# A Minibinder for an Anti-Anti-Sigma Factor

The binder covers a mixed surface on the anti-anti-sigma factor of *Actinomadura luteofluorescens*: a hydrophobic patch formed by helices, bordered by loops and charged side chains. All structures and outcomes here are computational predictions, with no experiment to confirm them.

Target sequence: MIVVTAVLNVAAQRHGSWRVLVVSGDLDVATAPRLVDYLAGASWTDPPPRIALELSGLRFCGAAGLRAFVDGWERAASLGGDLVLVAPPRRVVEFLGIFRADHITIADAVTDLPQ

Starting binder: VRRPRRRLSREELFEAFERAEAAFEAFAILLAAGGSEEERRRALEELREEMRELAEVADGDYIEYFADDFAQFIRSLLRREQ

Predicted structure:
């Protein structure tokens, strides 16, 4: 039996100069707009933005999720900042290569983020 | 002279995967909710059409990752009920 209930949680915190978004659950076409809203609402009032997406709790990431990462990175870069993926699942790393987005920096932990 | 095969743009890849994932989710909801045979059939044909469109323009690397993407998506849906 398939139970289709899309659940995404996003919690914002800071680590030094980084705004950290802790993303958990399922990131798909139904839930990606919520992450997009967090990226749009939070990261751009303090240029240059330094955004870290903490992904260790992410169970699924579809193409819509990856698009949100790419678009967020492009906007941060355009403002002189950066967007980094922290502890992404291996599947997300593979998708970055397929979608020609492997220029996005990956870190193992929030504590590894450069200051 | 045949048109050279070209790689999909990143935007085209996102759109193709998103349409296919959405079509699959719609089909999965109908299976779970007990949709009519005609509703299920129509959703499946839409999914097939999205997959066919991607296969017409994608190279083998994209098709293989597309199949893997669907397998992971199915596993994710099955895990959600637990």
């Amino acid at each position: 039996m398939i139970v289709v209930t899309a659940v995404l949680n996003v919690a914002a915190q800071r680590h030094g100069s980084w705004r950290v978004l802790v993303v958990s659950g399922d990131l798909d076409v139904a839930t990606a707009p919520r992450l997009v809203d967090y990226l749009a609402g939070a990261s751009w009032t303090d240029p240059p933005p330094r955004i870290a997406l903490e992904l260790s709790g992410l169970r699924f990431c579809g193409a819509a999720g990856l698009r949100a990462f790419v678009d967020g990175w492009e906007r941060a870069a355009s403002l002189g900042g950066d967007l980094v993926l922290v502890a992404p699942p291996r599947r997300v790393v593979e998708f970055l290569g397929i979608f020609r987005a492997d220029h996005i920096t990956i870190a193992d932990a929030v504590t590894d983020l450069p200051q | 002279v045949r048109r050279p095969r070209r790689r999909l743009s990143r935007e085209e890849l996102f759109e193709a995967f998103e349409r296919a994932e959405a079509a699959f989710e719609a089909f999965a909801i109908l299976l779970a909710a007990g949709g009519s045979e005609e509703e299920r059939r129509r959703a499946l044909e839409e999914l097939r059409e999205e997959m066919r469109e991607l296969a017409e323009v994608a190279d083998g690397d994209y098709i293989e990752y597309f199949a893997d993407d669907f397998a992971q998506f199915i596993r994710s849906l099955l895990r959600r009920e637990q």

Binder helix 1 lays F14 and F17 against the patch around target A63 and F99, while helix 3 reaches target F60, R91 and I98. Each trial modifies the working design, the best binder so far. Substitutions always belong to the binder.

## The hydrophobic patch and its rim

Q: What happens with F17→L + S76→A?

A: Predicted binding is reduced, and the starting design stays. L17 still meets target A63, F95 and F99, and A76 still meets target F60, but contacts with target A64 and V4 disappear elsewhere. The smaller leucine may fill the patch less well, though the two substitutions cannot be separated.

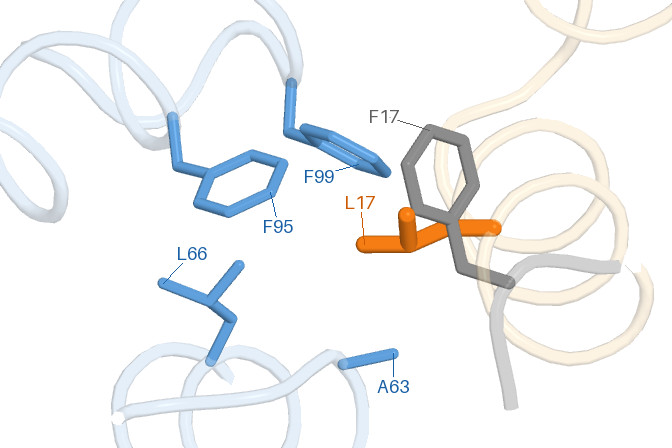
F17→L beside target A63, L66, F95 and F99, with the old side chain gray, the new one orange and target residues blue. Dashes in these pictures mark polar contacts in a single prediction; the description keeps to bonds found in a majority of the models.

Q: How does the binder fare with R7→D + L8→Y + R80→N?

A: Predicted binding is essentially unchanged, and the trial is not kept. In the opening loop, position 7 leaves the like-charged target R100, and position 8 loses its backbone hydrogen bond to that residue. Position 80 gives up a salt bridge to target D26. These peripheral contacts may matter little, or their effects may cancel.

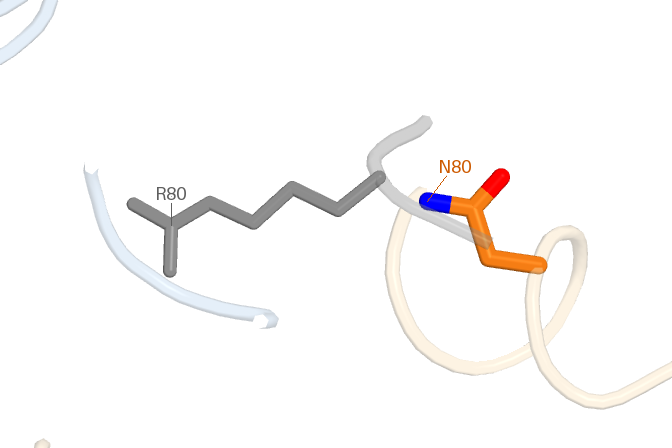
R80→N, with the old binder laid onto the new pose and no target residue near enough to draw.

Q: What about E21→W + Q72→Y, on helices 1 and 3?

A: This is a predicted loss, so neither is kept. E21 had rested on target G62 and hydrogen-bonded to the backbone of target A63, while Q72 lay against target R91. The variant cannot be placed reliably, so crowding by the larger rings is only a guess.

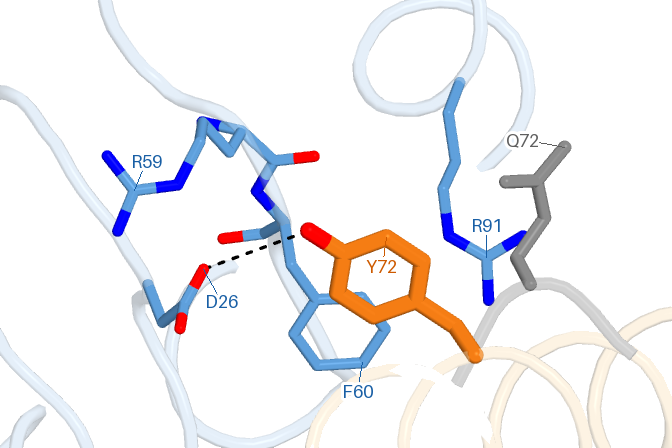
Q72→Y near target D26, R59, F60 and R91.

Q: What does F17→W do?

A: Predicted binding is improved, and W17 enters the working design. Tryptophan keeps the contacts with target A63, F95 and F99 and extends to G62 and L66, suggesting that its broader ring fills the patch better. Binder Y65 and F66 also gain contacts, although the binder loses contacts with target R100.

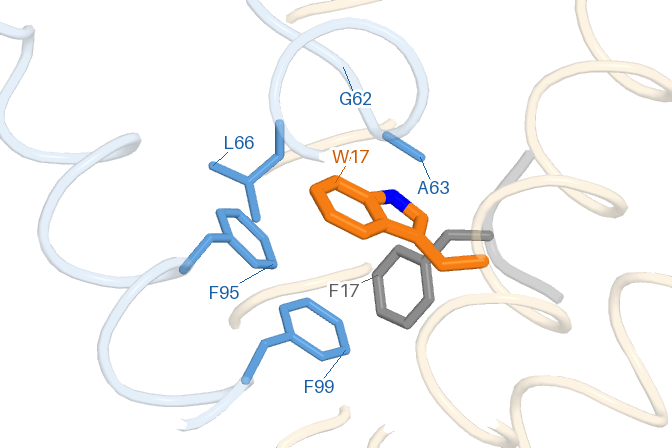
F17→W among target G62, A63, L66, F95 and F99.

Q: Staying on helix 1, what follows from L13→N + E15→N?

A: A large predicted loss follows, and the pair is dropped. L13 had rested against target F99, while E15 only grazed target R67; now no dependable binding arrangement emerges. Asparagine is polar and a poor helix former, and either property could contribute.

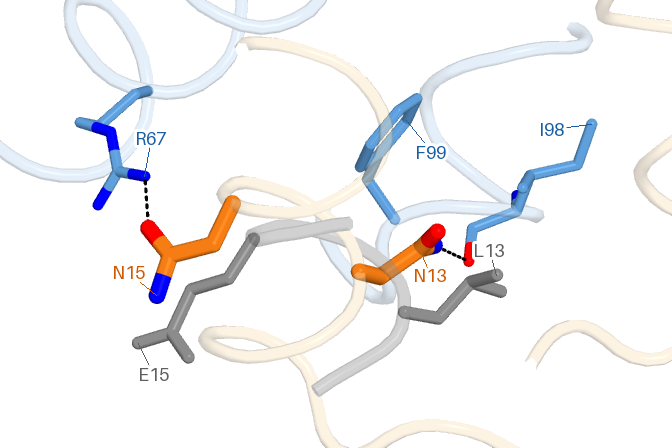
L13→N + E15→N near target R67, I98 and F99.

Q: And L13→W + F73→V?

A: Predicted binding is greatly reduced, so the working design stands. L13 had touched target F99, and F73 target F60, but the variant's position is uncertain. Too much bulk at 13, too little at 73, or both could be responsible.

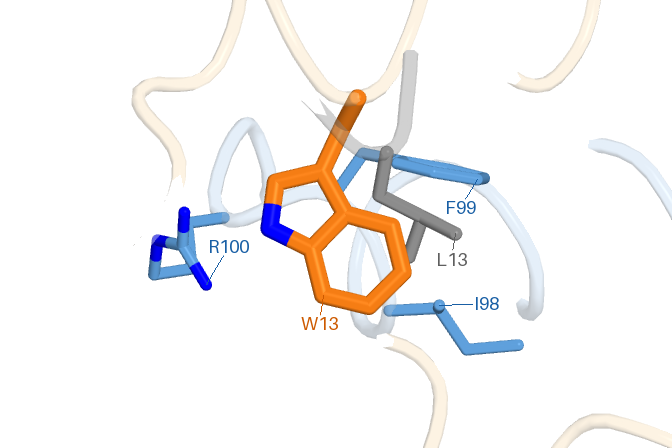
L13→W beside target I98, F99 and R100.

## Around target F60 and R91

Q: What is the effect of Q72→I?

A: Predicted binding is reduced, and glutamine stays. Isoleucine touches the same target residues, F60 and R91, and binder R80 adds a contact with target V4, so the contacts do not explain the loss. A flexible, polar side chain may suit this charged border better.

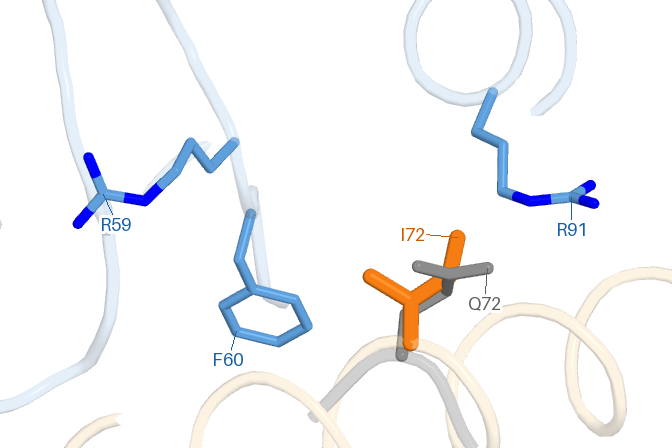
Q72→I near target R59, F60 and R91.

Q: What if it comes paired, as Q72→I + R79→E?

A: The result is again a predicted loss and is discarded. I72 keeps its neighbours, while E79 loses arginine's salt bridge to target D26 and its contact with target R59. Reversing the charge removes a possible repulsion from R59 but forms no steady pairing with it.

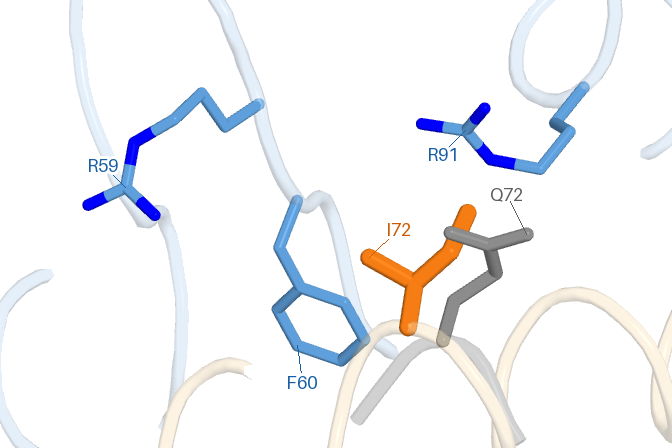
Q72→I from the paired trial, with target R59, F60 and R91.

Q: How does lengthening an acid, D68→E, turn out?

A: Predicted binding is about the same, and the working design keeps D68. The salt bridge to target R91 becomes a simple contact, and binder Q72 lets go of that arginine. This salt bridge appears dispensable.

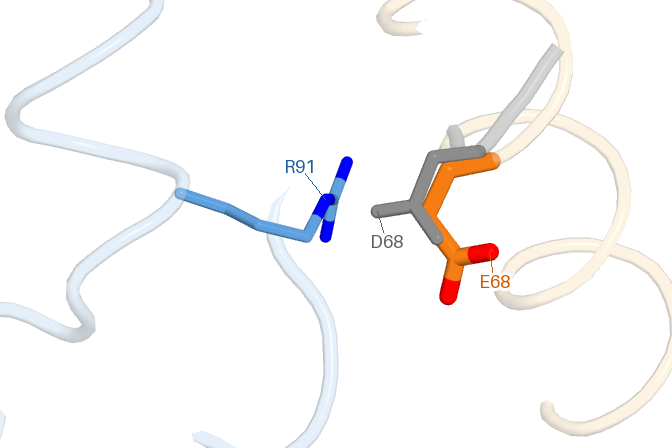
D68→E next to target R91.

Q: What comes of E18→I + D69→H + E81→F?

A: A predicted gain results, and all three are carried forward. On helix 1, I18 trades a salt bridge with target R67 for packing against it, keeping target A63 and adding A64. On helix 3, H69 retains target F95 and also reaches F60. Position 81 has no steady contact before or after.

Isoleucine plausibly suits the alanines, and histidine's ring the phenylalanines. However, contacts with target R100 also return and W17 loses some of its reach, so no single substitution can take the credit.

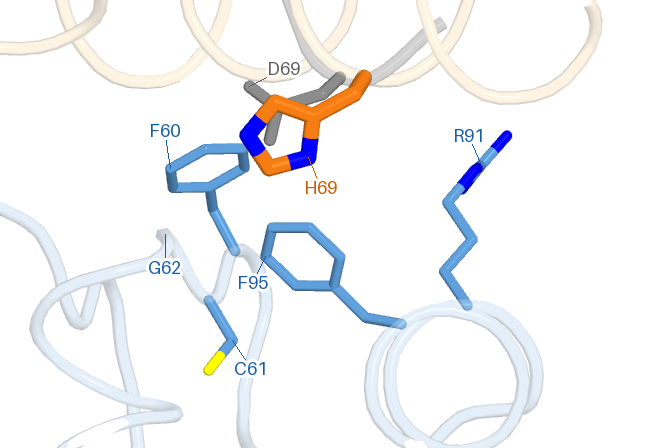
D69→H among target F60, C61, G62, R91 and F95.

Q: On this background, what does G60→P + D68→E do?

A: Predicted binding is improved, and both join the working design. E68 again replaces the salt bridge to target R91 with a simple contact, and binder position 60 has no steady target contact either way. The contacts offer no explanation. Proline may stiffen the loop before helix 3, but it is not tested alone.

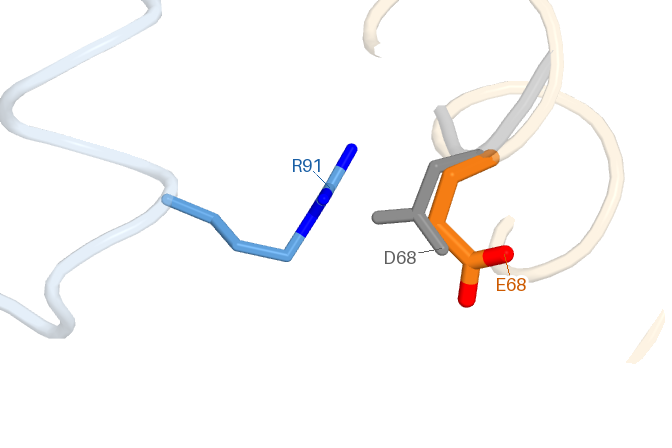
D68→E from the paired trial, beside target R91.

## The target's acidic loop and helical face

Q: Where does E25→Y + F73→N + R79→E lead?

A: It leads to a predicted loss and is set aside. Y25 replaces a like-charge encounter with target D28 by a hydrogen bond and adds contacts with target V4 and A30. But N73 leaves target D28 and F60 for T5, and E79 loses the bridge to target D26. The binder shifts, taking W17 off target F95. New contacts at the edge apparently fail to repay those lost.

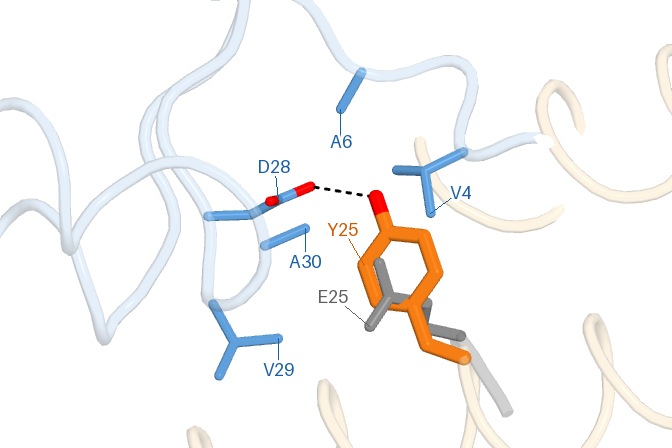
E25→Y near target V4, A6, D28, V29 and A30.

Q: What should we expect from F14→L + I18→Q + Y65→F?

A: Predicted binding is sharply reduced, and none is kept. L14 no longer reaches target V70. Q18 hydrogen-bonds to target R67 but loses target A64, and F65 keeps its packing without the hydrogen bonds to target R91. Thinner hydrophobic coverage by helix 1 is a plausible cause, though this trial cannot apportion it.

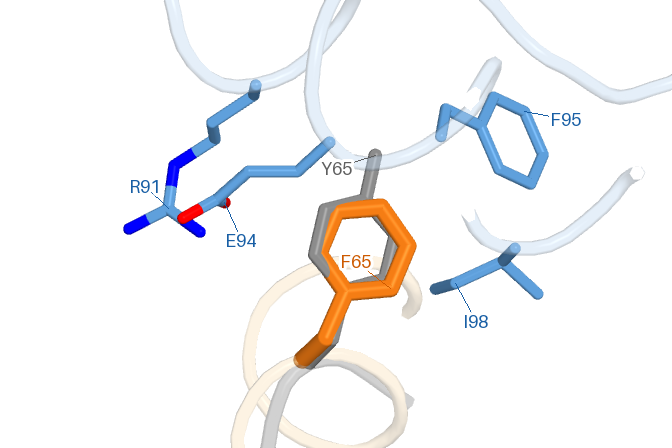
Y65→F against target R91, E94, F95 and I98.

Q: How about E53→G + A67→R + Q72→G?

A: The predicted loss is large, and the working design stays. Positions 53 and 67 have no steady target contact in either form, while G72 gives up target F60 and R91. Glycines in helices 2 and 3 may also destabilize the binder's fold.

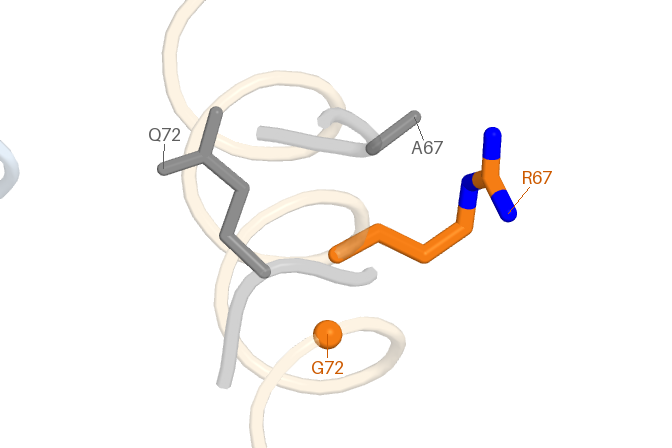
Q72→G + A67→R, with the old binder overlaid on the new pose and no target residue close enough to show.

Q: What does L8→A + Q72→R + F73→R bring?

A: It brings a predicted loss and is not adopted. A8 preserves the backbone hydrogen bond to target R100, but both arginines leave target F60. R72 sits near the like-charged target R59, and R73 only brushes target T5 and A6. The binder shifts and W17 loses target F95, perhaps because helix 3 is less well anchored.

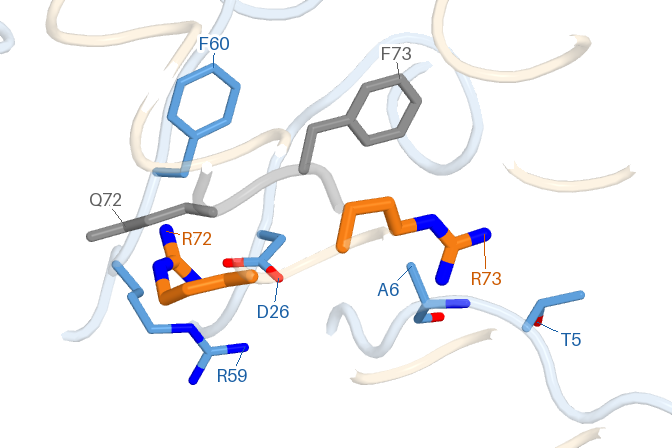
F73→R + Q72→R near target T5, A6, D26, R59 and F60, with the old binder laid onto the new pose.

Q: What does F73→N do by itself?

A: Predicted binding is greatly reduced, so F73 stays. Asparagine still touches target F60 but loses D28. Helix 1 changes too: W17 gains contacts, while F14 loses target V70 and I18 loses target A63. The aromatic ring at 73 seems to help seat the whole binder.

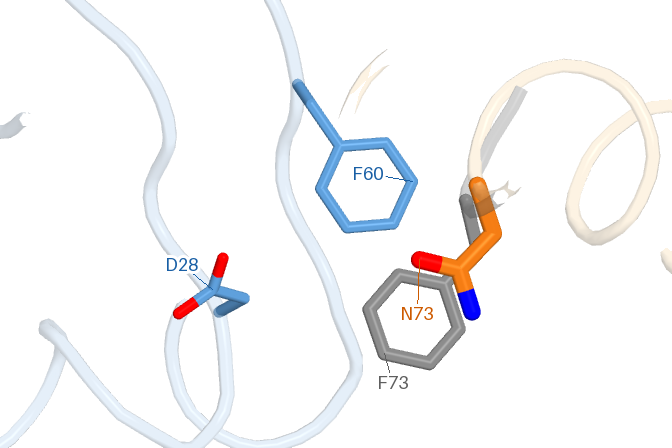
F73→N beside target D28 and F60.

Q: And Y65→F by itself?

A: Predicted binding is roughly unchanged, and Y65 is retained. The ring still lies against target R91, E94, F95 and I98, and losing the hydrogen bonds to R91 appears to cost little. This points to F14→L, I18→Q or their combination as the likelier source of that earlier large loss.

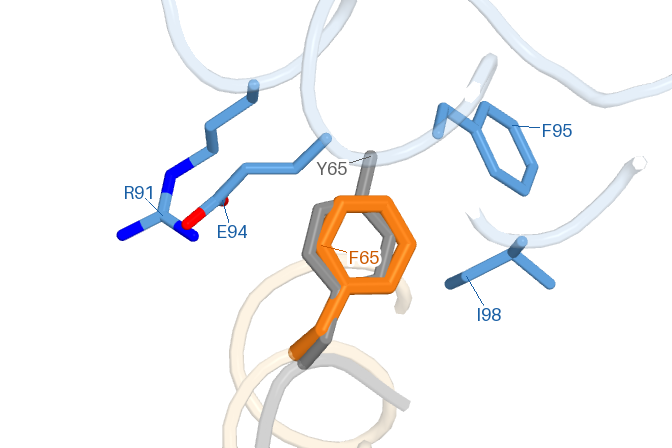
Y65→F alone, with target R91, E94, F95 and I98.

## The whole interface

The best design carries F17→W + E18→I + G60→P + D68→E + D69→H + E81→F. Its predicted binding is greatly improved over the start, and its interface is modelled with confidence.

Final binder: VRRPRRRLSREELFEAWIRAEAAFEAFAILLAAGGSEEERRRALEELREEMRELAEVADPDYIEYFAEHFAQFIRSLLRRFQ

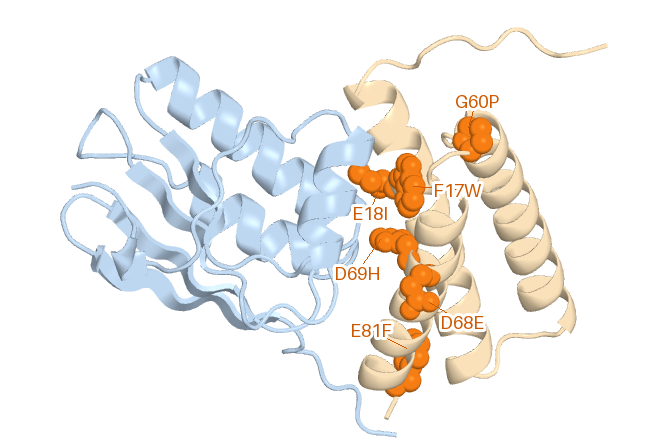
The final complex, with the target pale blue, the binder pale orange and side chains that differ from the start as orange spheres.

The predictions favor broad hydrophobic coverage of the target patch around A63, F95 and F99. Tryptophan at binder position 17 has the clearest support, while L13, F14 and I18 are supported only by combined trials. On helix 3, they favor phenylalanine at 73 and glutamine at 72 against target F60, and accept tyrosine or phenylalanine at 65. Binder H69 and the loop residue P60 belong to favorable combinations, whereas the salt bridge from position 68 appears optional.

The predictions disfavor asparagine at 73 and isoleucine at 72. They also go against combinations that shrink the central aromatic side chains, put glycine into helices, or reverse the charge of binder R79 opposite target D26.